Researcher: The target is the XkdN-like protein from Bacillales.

Target sequence: MAVTDTRQSAVLHALLSIDSKPQRDIPMKRLGVDFQIQALDGKTINRIQEQCTHYTGKGPKREKVLDEEQFGALVIQKACLIPDWTAKELIEKYGTPTEAILGLLLAGEIAKLSTEILEISGFDSDDEEIKN

Starting minibinder sequence: GELERLFRRALGRARRVLERFRRRYDIDDPPRLERLVSVQEDPDEVTYTFLARPRMRDDDGRPFDALLLVFVRVPRER

Computed backbone of the complex, before any changes:
């Protein structure tokens, strides 16, 4: 009906008008500076997850297991606009951006940053809870 | 059917991941899987993504609810 066609057109125009991803400034209290992060799309998160998944054990029934620490570091690397984790000074000292992140940030800082990134990426929407 | 068996296996694996995470980060309360965020079916495996919100502490010692995505891949039964 006409109402359905109008909603379809409005939704399509909104989707096609999306210009930029949400951004946030995150105060890093121990460091005395603010980081700037942006949202990640689902394709990027899937790629990070695939990079961080490893087999454990031996044989044909070995499990694929996610390396959670590496996942958090890569999420931060991909989402941070400030600092630029590929900066020459960091690469000279640590070799890779993820080694810099893991070497410079506390585990709780990594957890908090990755949480903020995932929240602005849309993962904090309410849905029905899993029944345990 | 197959999907129900795979989901039960995925839940078991996800709970083990959460327990490992809890012990590694000394989390006070045992975190729970709060919801299933996605299911991706591929020819050889099904990937389940769960969300948990473990209570952690920031660098000032203040509590916050972390957001943890738990990815579990379960091979399909041919």
């Amino acid at each position: 009906m006409a109402v359905t066609d109008t909603r379809q057109s409005a939704v399509l125009h909104a989707l096609l008008s999306i210009d930029s991803k949400p951004q946030r400034d995150i105060p890093m209290k121990r460091l005395g500076v603010d980081f700037q992060i942006q949202a990640l799309d689902g394709k990027t998160i899937n790629r990070i997850q695939e990079q961080c998944t490893h087999y454990t054990g031996k044989g044909p029934k070995r499990e694929k297991v996610l390396d959670e620490e590496q996942f958090g570091a890569l999420v931060i690397q991909k989402a941070c606009l400030i600092p630029d984790w590929t900066a020459k000074e960091l690469i000279e000292k640590y070799g890779t951006p993820t080694e810099a992140i893991l070497g410079l940030l506390l585990a709780g800082e990594i957890a908090k940053l990755s949480t903020e990134i995932l929240e602005i990426s849309g993962f904090d929407s309410d849905d029905e809870e899993i029944k345990n | 059917g197959e999907l129900e068996r795979l989901f039960r296996r995925a839940l078991g694996r996800a709970r083990r991941v959460l327990e490992r995470f809890r012990r590694r980060y000394d989390i006070d309360d045992p975190p729970r899987l709060e919801r299933l965020v996605s299911v991706q079916e591929d020819p050889d495996e099904v990937t389940y993504t769960f969300l948990a919100r473990p209570r952690m502490r920031d660098d000032d010692g203040r509590p916050f609810d972390a957001l943890l995505l738990v990815f579990v891949r379960v091979p399909r039964e041919r």

Modeller: All structures and binding effects here come from computed models of the complex and their interfaces, not from measurements.

Researcher: What does R73F do in the binder's third strand?

Modeller: This mutant is predicted to bind much more tightly and becomes the template for further mutations. Arginine hydrogen-bonds to target Q49 and T53, but holds its positive charge beside target K64. Phenylalanine lies against all three and also reaches V65. The gain probably reflects both relief of charge repulsion and broader nonpolar contact.

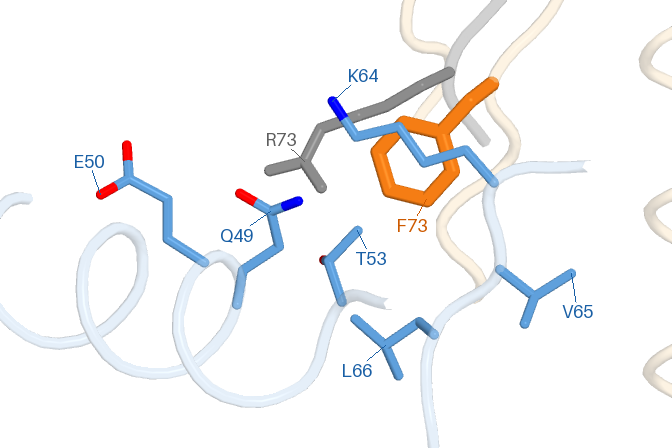
R73F beside target Q49, E50, T53, K64, V65 and L66, with the old side chain gray, the new one orange and target residues blue. The close-ups each come from a single predicted structure, whose polar contacts are dashed; the text goes by what most predictions agree on, which may be fewer bonds.

Researcher: And E34T, in the first strand?

Modeller: Predicted binding is about the same, so the template keeps E34. Threonine hydrogen-bonds to target S125, while the backbone pairing with target I130 shifts from binder position 34 to L33. Binder R35 gains a bond to the backbone of target D124 but leaves E128, and binder V37 leaves target F123. These exchanges seem to cancel.

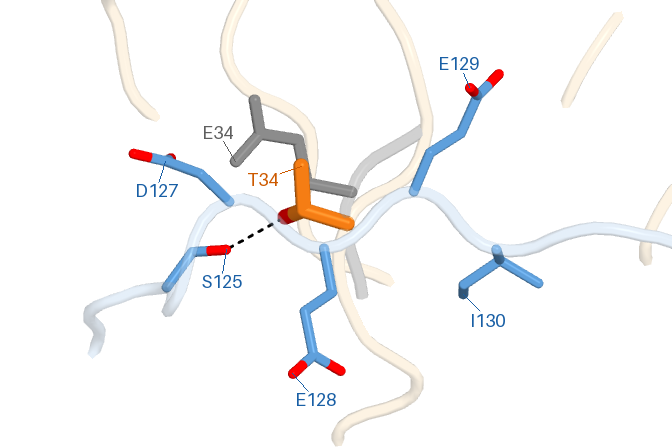
E34T with target S125, D127, E128, E129 and I130.

Researcher: How about P54Y, in the second strand?

Modeller: It is predicted to bind more tightly and is carried forward. Proline has no lasting target contact, and tyrosine only grazes target A111, so the benefit may be indirect. Binder Y25 gains a hydrogen bond to target E69, binder R53 gains one to target S125, and binder M56 meets target A107. The losses include salt bridges from binder R53 and D58 to target E119 and K112, respectively. Removing proline's backbone constraint may let the strand settle differently.

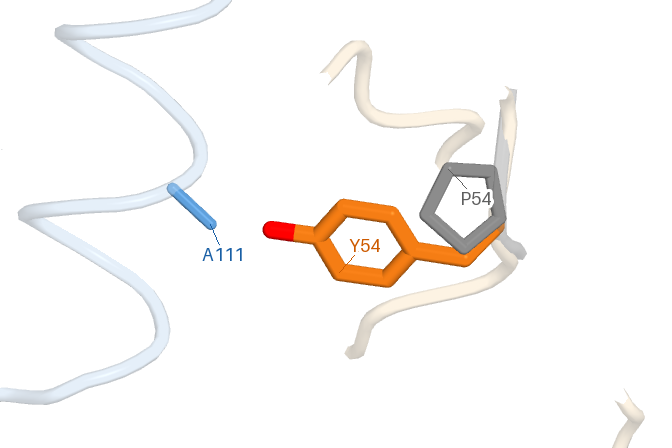
P54Y next to target A111.

Researcher: What happens with R16H, in the helix?

Modeller: Binding is predicted to be essentially unchanged, and R16 stays. Arginine forms a salt bridge with target E63, whereas histidine makes no persistent contact. That bridge apparently contributes little overall, as is common for charge pairs that compete with water.

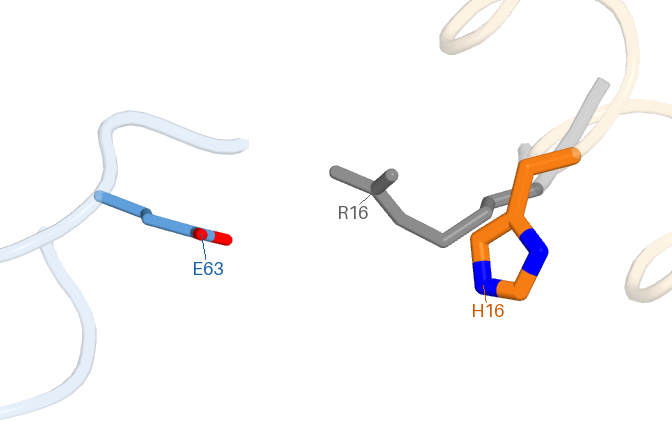
R16H and target E63.

Researcher: What about L69T, in the third strand?

Modeller: The mutant is predicted to bind far more weakly, so leucine remains. It sits against target F71, L118 and F123, a hydrophobic cluster that a shorter, polar side chain would probably suit poorly. The mutant cannot be placed reliably on the target, so its new contacts are unknown.

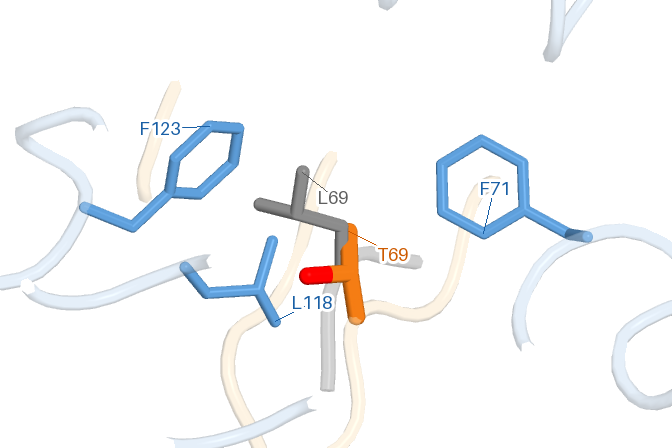
L69T with target F71, L118 and F123.

Researcher: Along the same binder strand, how does F71Q fare?

Modeller: It is predicted to bind more weakly and is dropped. The binder's phenylalanine touches target Q49, L66 and F71. Glutamine keeps the first two and hydrogen-bonds to Q49, but loses the target's aromatic ring. Binder F73 also loses contact with target Q49. The new hydrogen bond seems not to repay the lost packing.

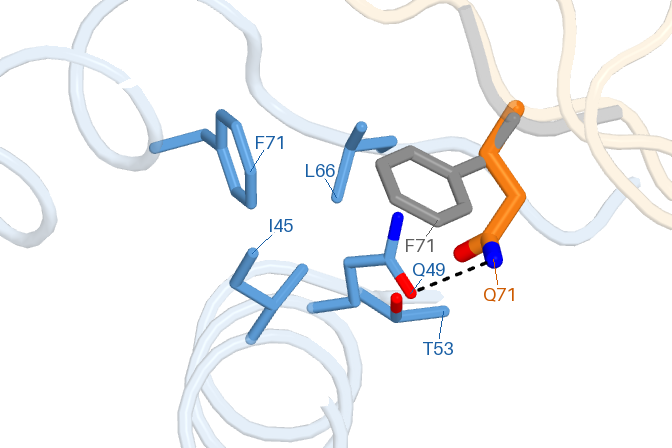
Binder F71Q among target I45, Q49, T53, L66 and F71.

Researcher: What does E34T do now that the template carries Y54?

Modeller: Here the mutant is predicted to bind more tightly, and T34 joins the template. Both glutamate and threonine hydrogen-bond to target S125 in this background, so the difference appears to lie next door. Binder R32 gains contact with target E129, and binder L33 both pairs its backbone with target I130 and rests against it. Threonine favors strand geometry, which may help align this segment, although its earlier neutral result suggests that the benefit depends on context.

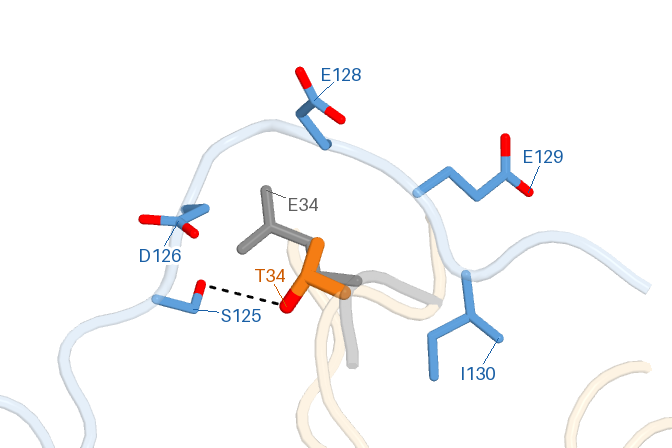
E34T with target S125, D126, E128, E129 and I130.

Researcher: And A66N, in the third strand?

Modeller: The prediction is that it binds much more weakly, so alanine is retained. Alanine just brushes target T115, while asparagine hydrogen-bonds to it and contacts target A111. However, binder F64 loses its own contact with A111, and binder D60 loses its salt bridge to target K29. A larger, polar side chain may crowd the target helix and displace other binder residues.

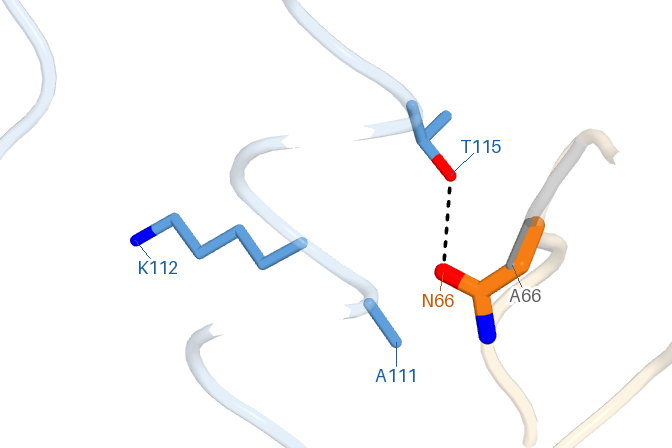
A66N facing target A111, K112 and T115.

Researcher: What comes of R32T, in the first strand?

Modeller: No real change in binding is predicted, and the template stands. Threonine lies against target E129 just as arginine does, suggesting that the positive charge is dispensable. Elsewhere, binder L67 gains contact with target S125, and binder R35 loses its bond to the backbone of target D124.

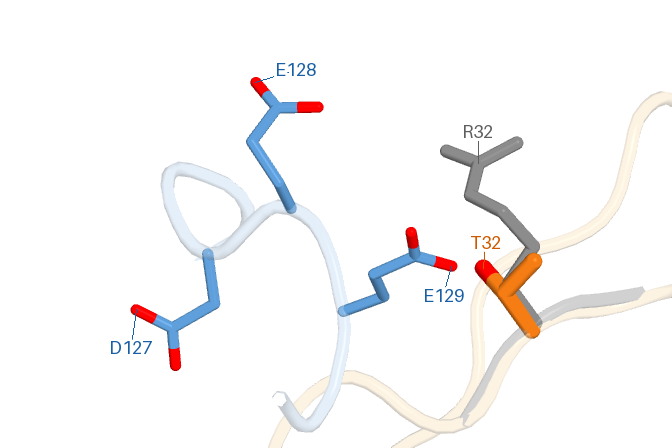
R32T near target D127, E128 and E129.

Researcher: Back in the third strand, what about F73S?

Modeller: This mutant is predicted to bind far more weakly, and F73 stays. The ring covers target T53, K64 and V65, whereas serine scarcely reaches K64. Binder F21 also replaces V17 against target E68. Since serine is uncharged too, avoiding repulsion seems insufficient here without a sizeable packing surface.

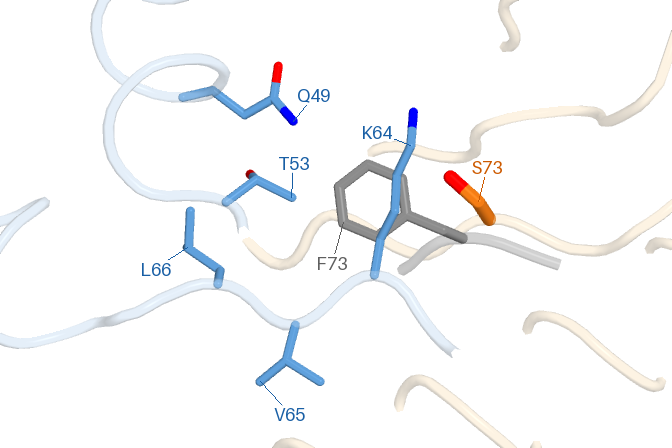
F73S with target Q49, T53, K64, V65 and L66.

Researcher: How does R32Q compare with the template?

Modeller: It is predicted to bind about equally well and is not adopted. Glutamine preserves the contact with target E129, and binder R53 adds a hydrogen bond to the backbone of target D127. With arginine, threonine and glutamine all comparable, position 32 looks tolerant.

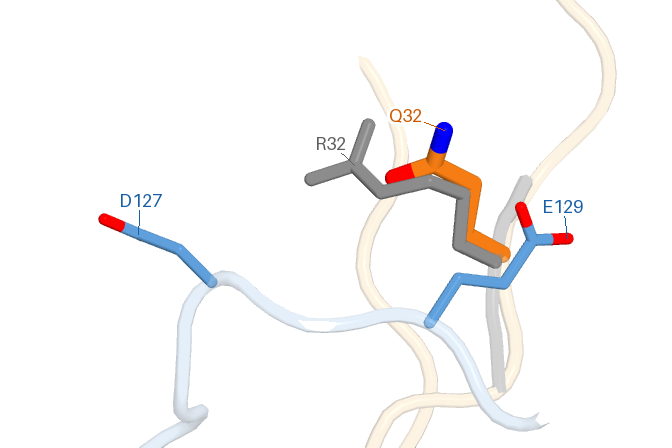
R32Q beside target D127 and E129.

Researcher: And L69V?

Modeller: With valine, the binder is predicted to bind more weakly, so L69 is kept. Valine retains target L118 but loses F71 and F123, and a new salt bridge from binder R53 to target E119 does not appear to compensate. The penalty is smaller than with the similarly sized threonine, suggesting that both reach and nonpolar character matter.

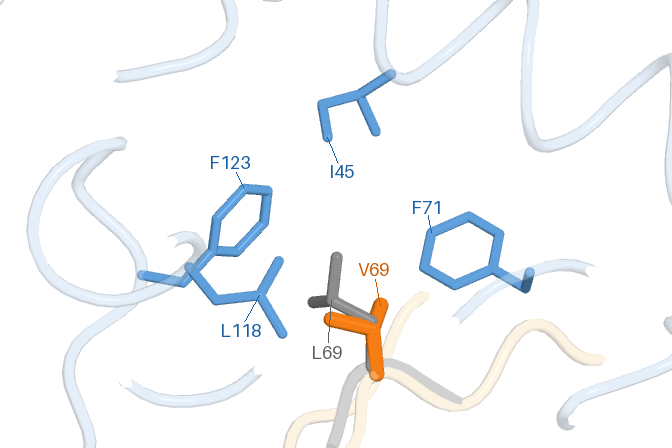
L69V among target I45, F71, L118 and F123.

Researcher: What about the neighboring mutation, L68Q?

Modeller: It is predicted to bind more weakly and is set aside. Leucine only skims target L118, and glutamine only skims L118 and E68, so direct contacts explain little. Binder M56 does lose its contacts with target A107 and G108, perhaps reflecting a shift in how the sheet sits.

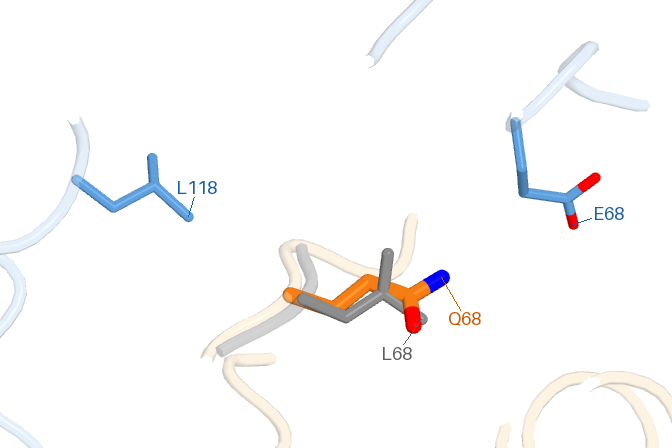
Binder L68Q with target E68 and L118.

Researcher: What does R13V do in the helix?

Modeller: The mutant is expected to bind more weakly, leaving R13 in place. Arginine has a marginal contact with target E63, valine has no steady one, and binder V17 comes away from target E68. The helix may move, but these small differences do not clearly explain the result.

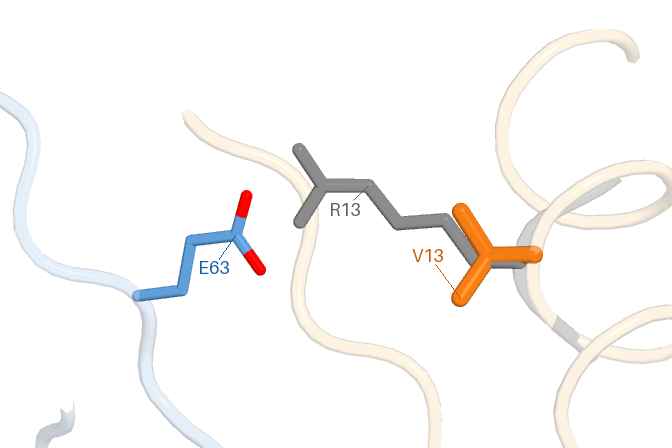
R13V and target E63.

Researcher: And L33S, in the first strand?

Modeller: It is predicted to bind more weakly, so the template keeps leucine. L33 holds target I130 through both packing and a backbone hydrogen bond. Serine loses both and merely brushes target D126. Binder R32, V37 and L51 also lose contact with target E129, F123 and S125, respectively. Although serine has the same backbone groups, leucine's side chain may be what keeps the target's tail positioned for pairing.

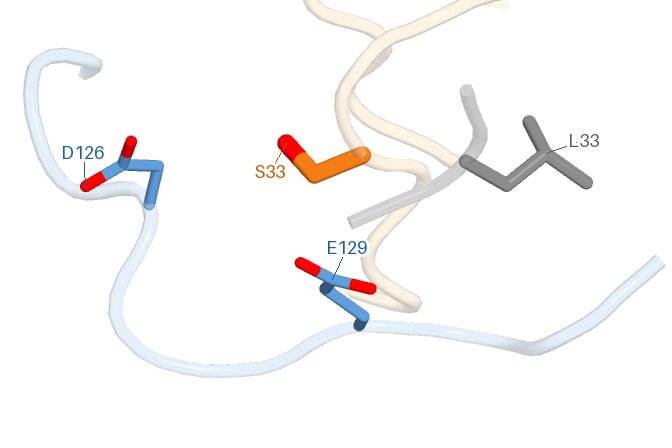
L33S near target D126 and E129, with the old binder laid onto the new pose.

Researcher: How does D59E fare, in the loop between the second and third strands?

Modeller: Predicted binding hardly changes, and D59 remains. Both side chains place a negative charge near target E109, so the extra length presumably leaves any repulsion unresolved. Binder E45 gains packing against target K64, without evident benefit.

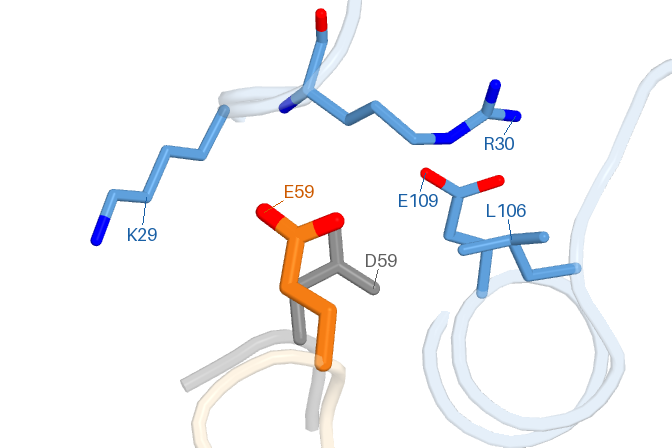
D59E with target K29, R30, L106 and E109.

Researcher: What about F73Y?

Modeller: It is predicted to bind about as tightly as the template, which keeps F73. Tyrosine preserves the contacts with target T53, K64 and V65 and adds a hydrogen bond to Q49. The ring seems to do the work, while the new bond may only offset the cost of taking a hydroxyl out of water.

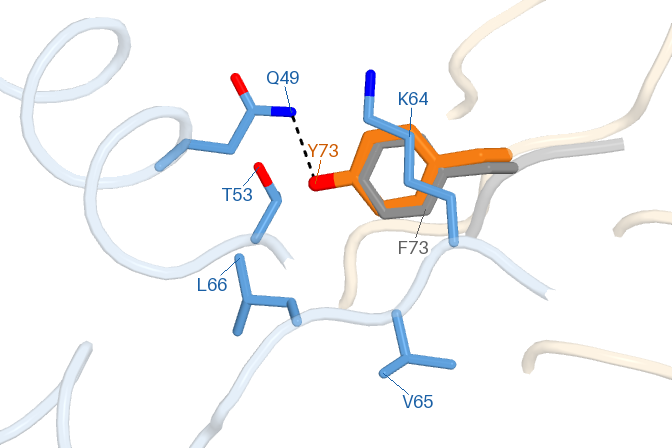
F73Y beside target Q49, T53, K64, V65 and L66.

Researcher: Which design is best overall?

Modeller: The E34T/P54Y/R73F mutant, which is predicted to bind much more tightly than the starting design.

Its sequence is: GELERLFRRALGRARRVLERFRRRYDIDDPPRLTRLVSVQEDPDEVTYTFLARYRMRDDDGRPFDALLLVFVFVPRER

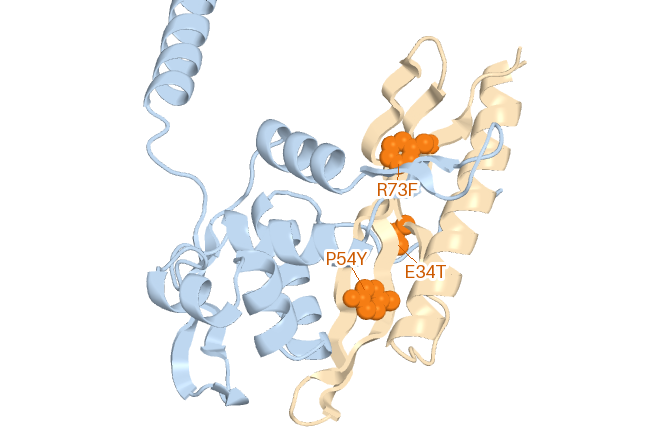
The final complex, with the target pale blue, the binder pale orange and the E34T/P54Y/R73F side chains as orange spheres.

Researcher: What does this target want from a binder?

Modeller: The predictions favor a largely hydrophobic third strand. That means leucine at binder position 69 to span target F71, L118 and F123, phenylalanine at 71 against target Q49, L66 and F71, and an aromatic ring at 73 over target T53, K64 and V65. They also favor a small alanine at binder position 66 and leucine at 68, although neither makes much direct contact.

Along the target's tail, they favor binder L33 against target I130, with threonine at binder position 34 once tyrosine occupies 54. Binder positions 16, 32 and 59 tolerate the substitutions tried, while arginine is preferred over valine at 13.

They argue against shortening the hydrophobic anchors, replacing them with small or flexible polar residues, or restoring arginine at 73 beside target K64. In these models, an added hydrogen bond is a poor trade when it costs nonpolar packing.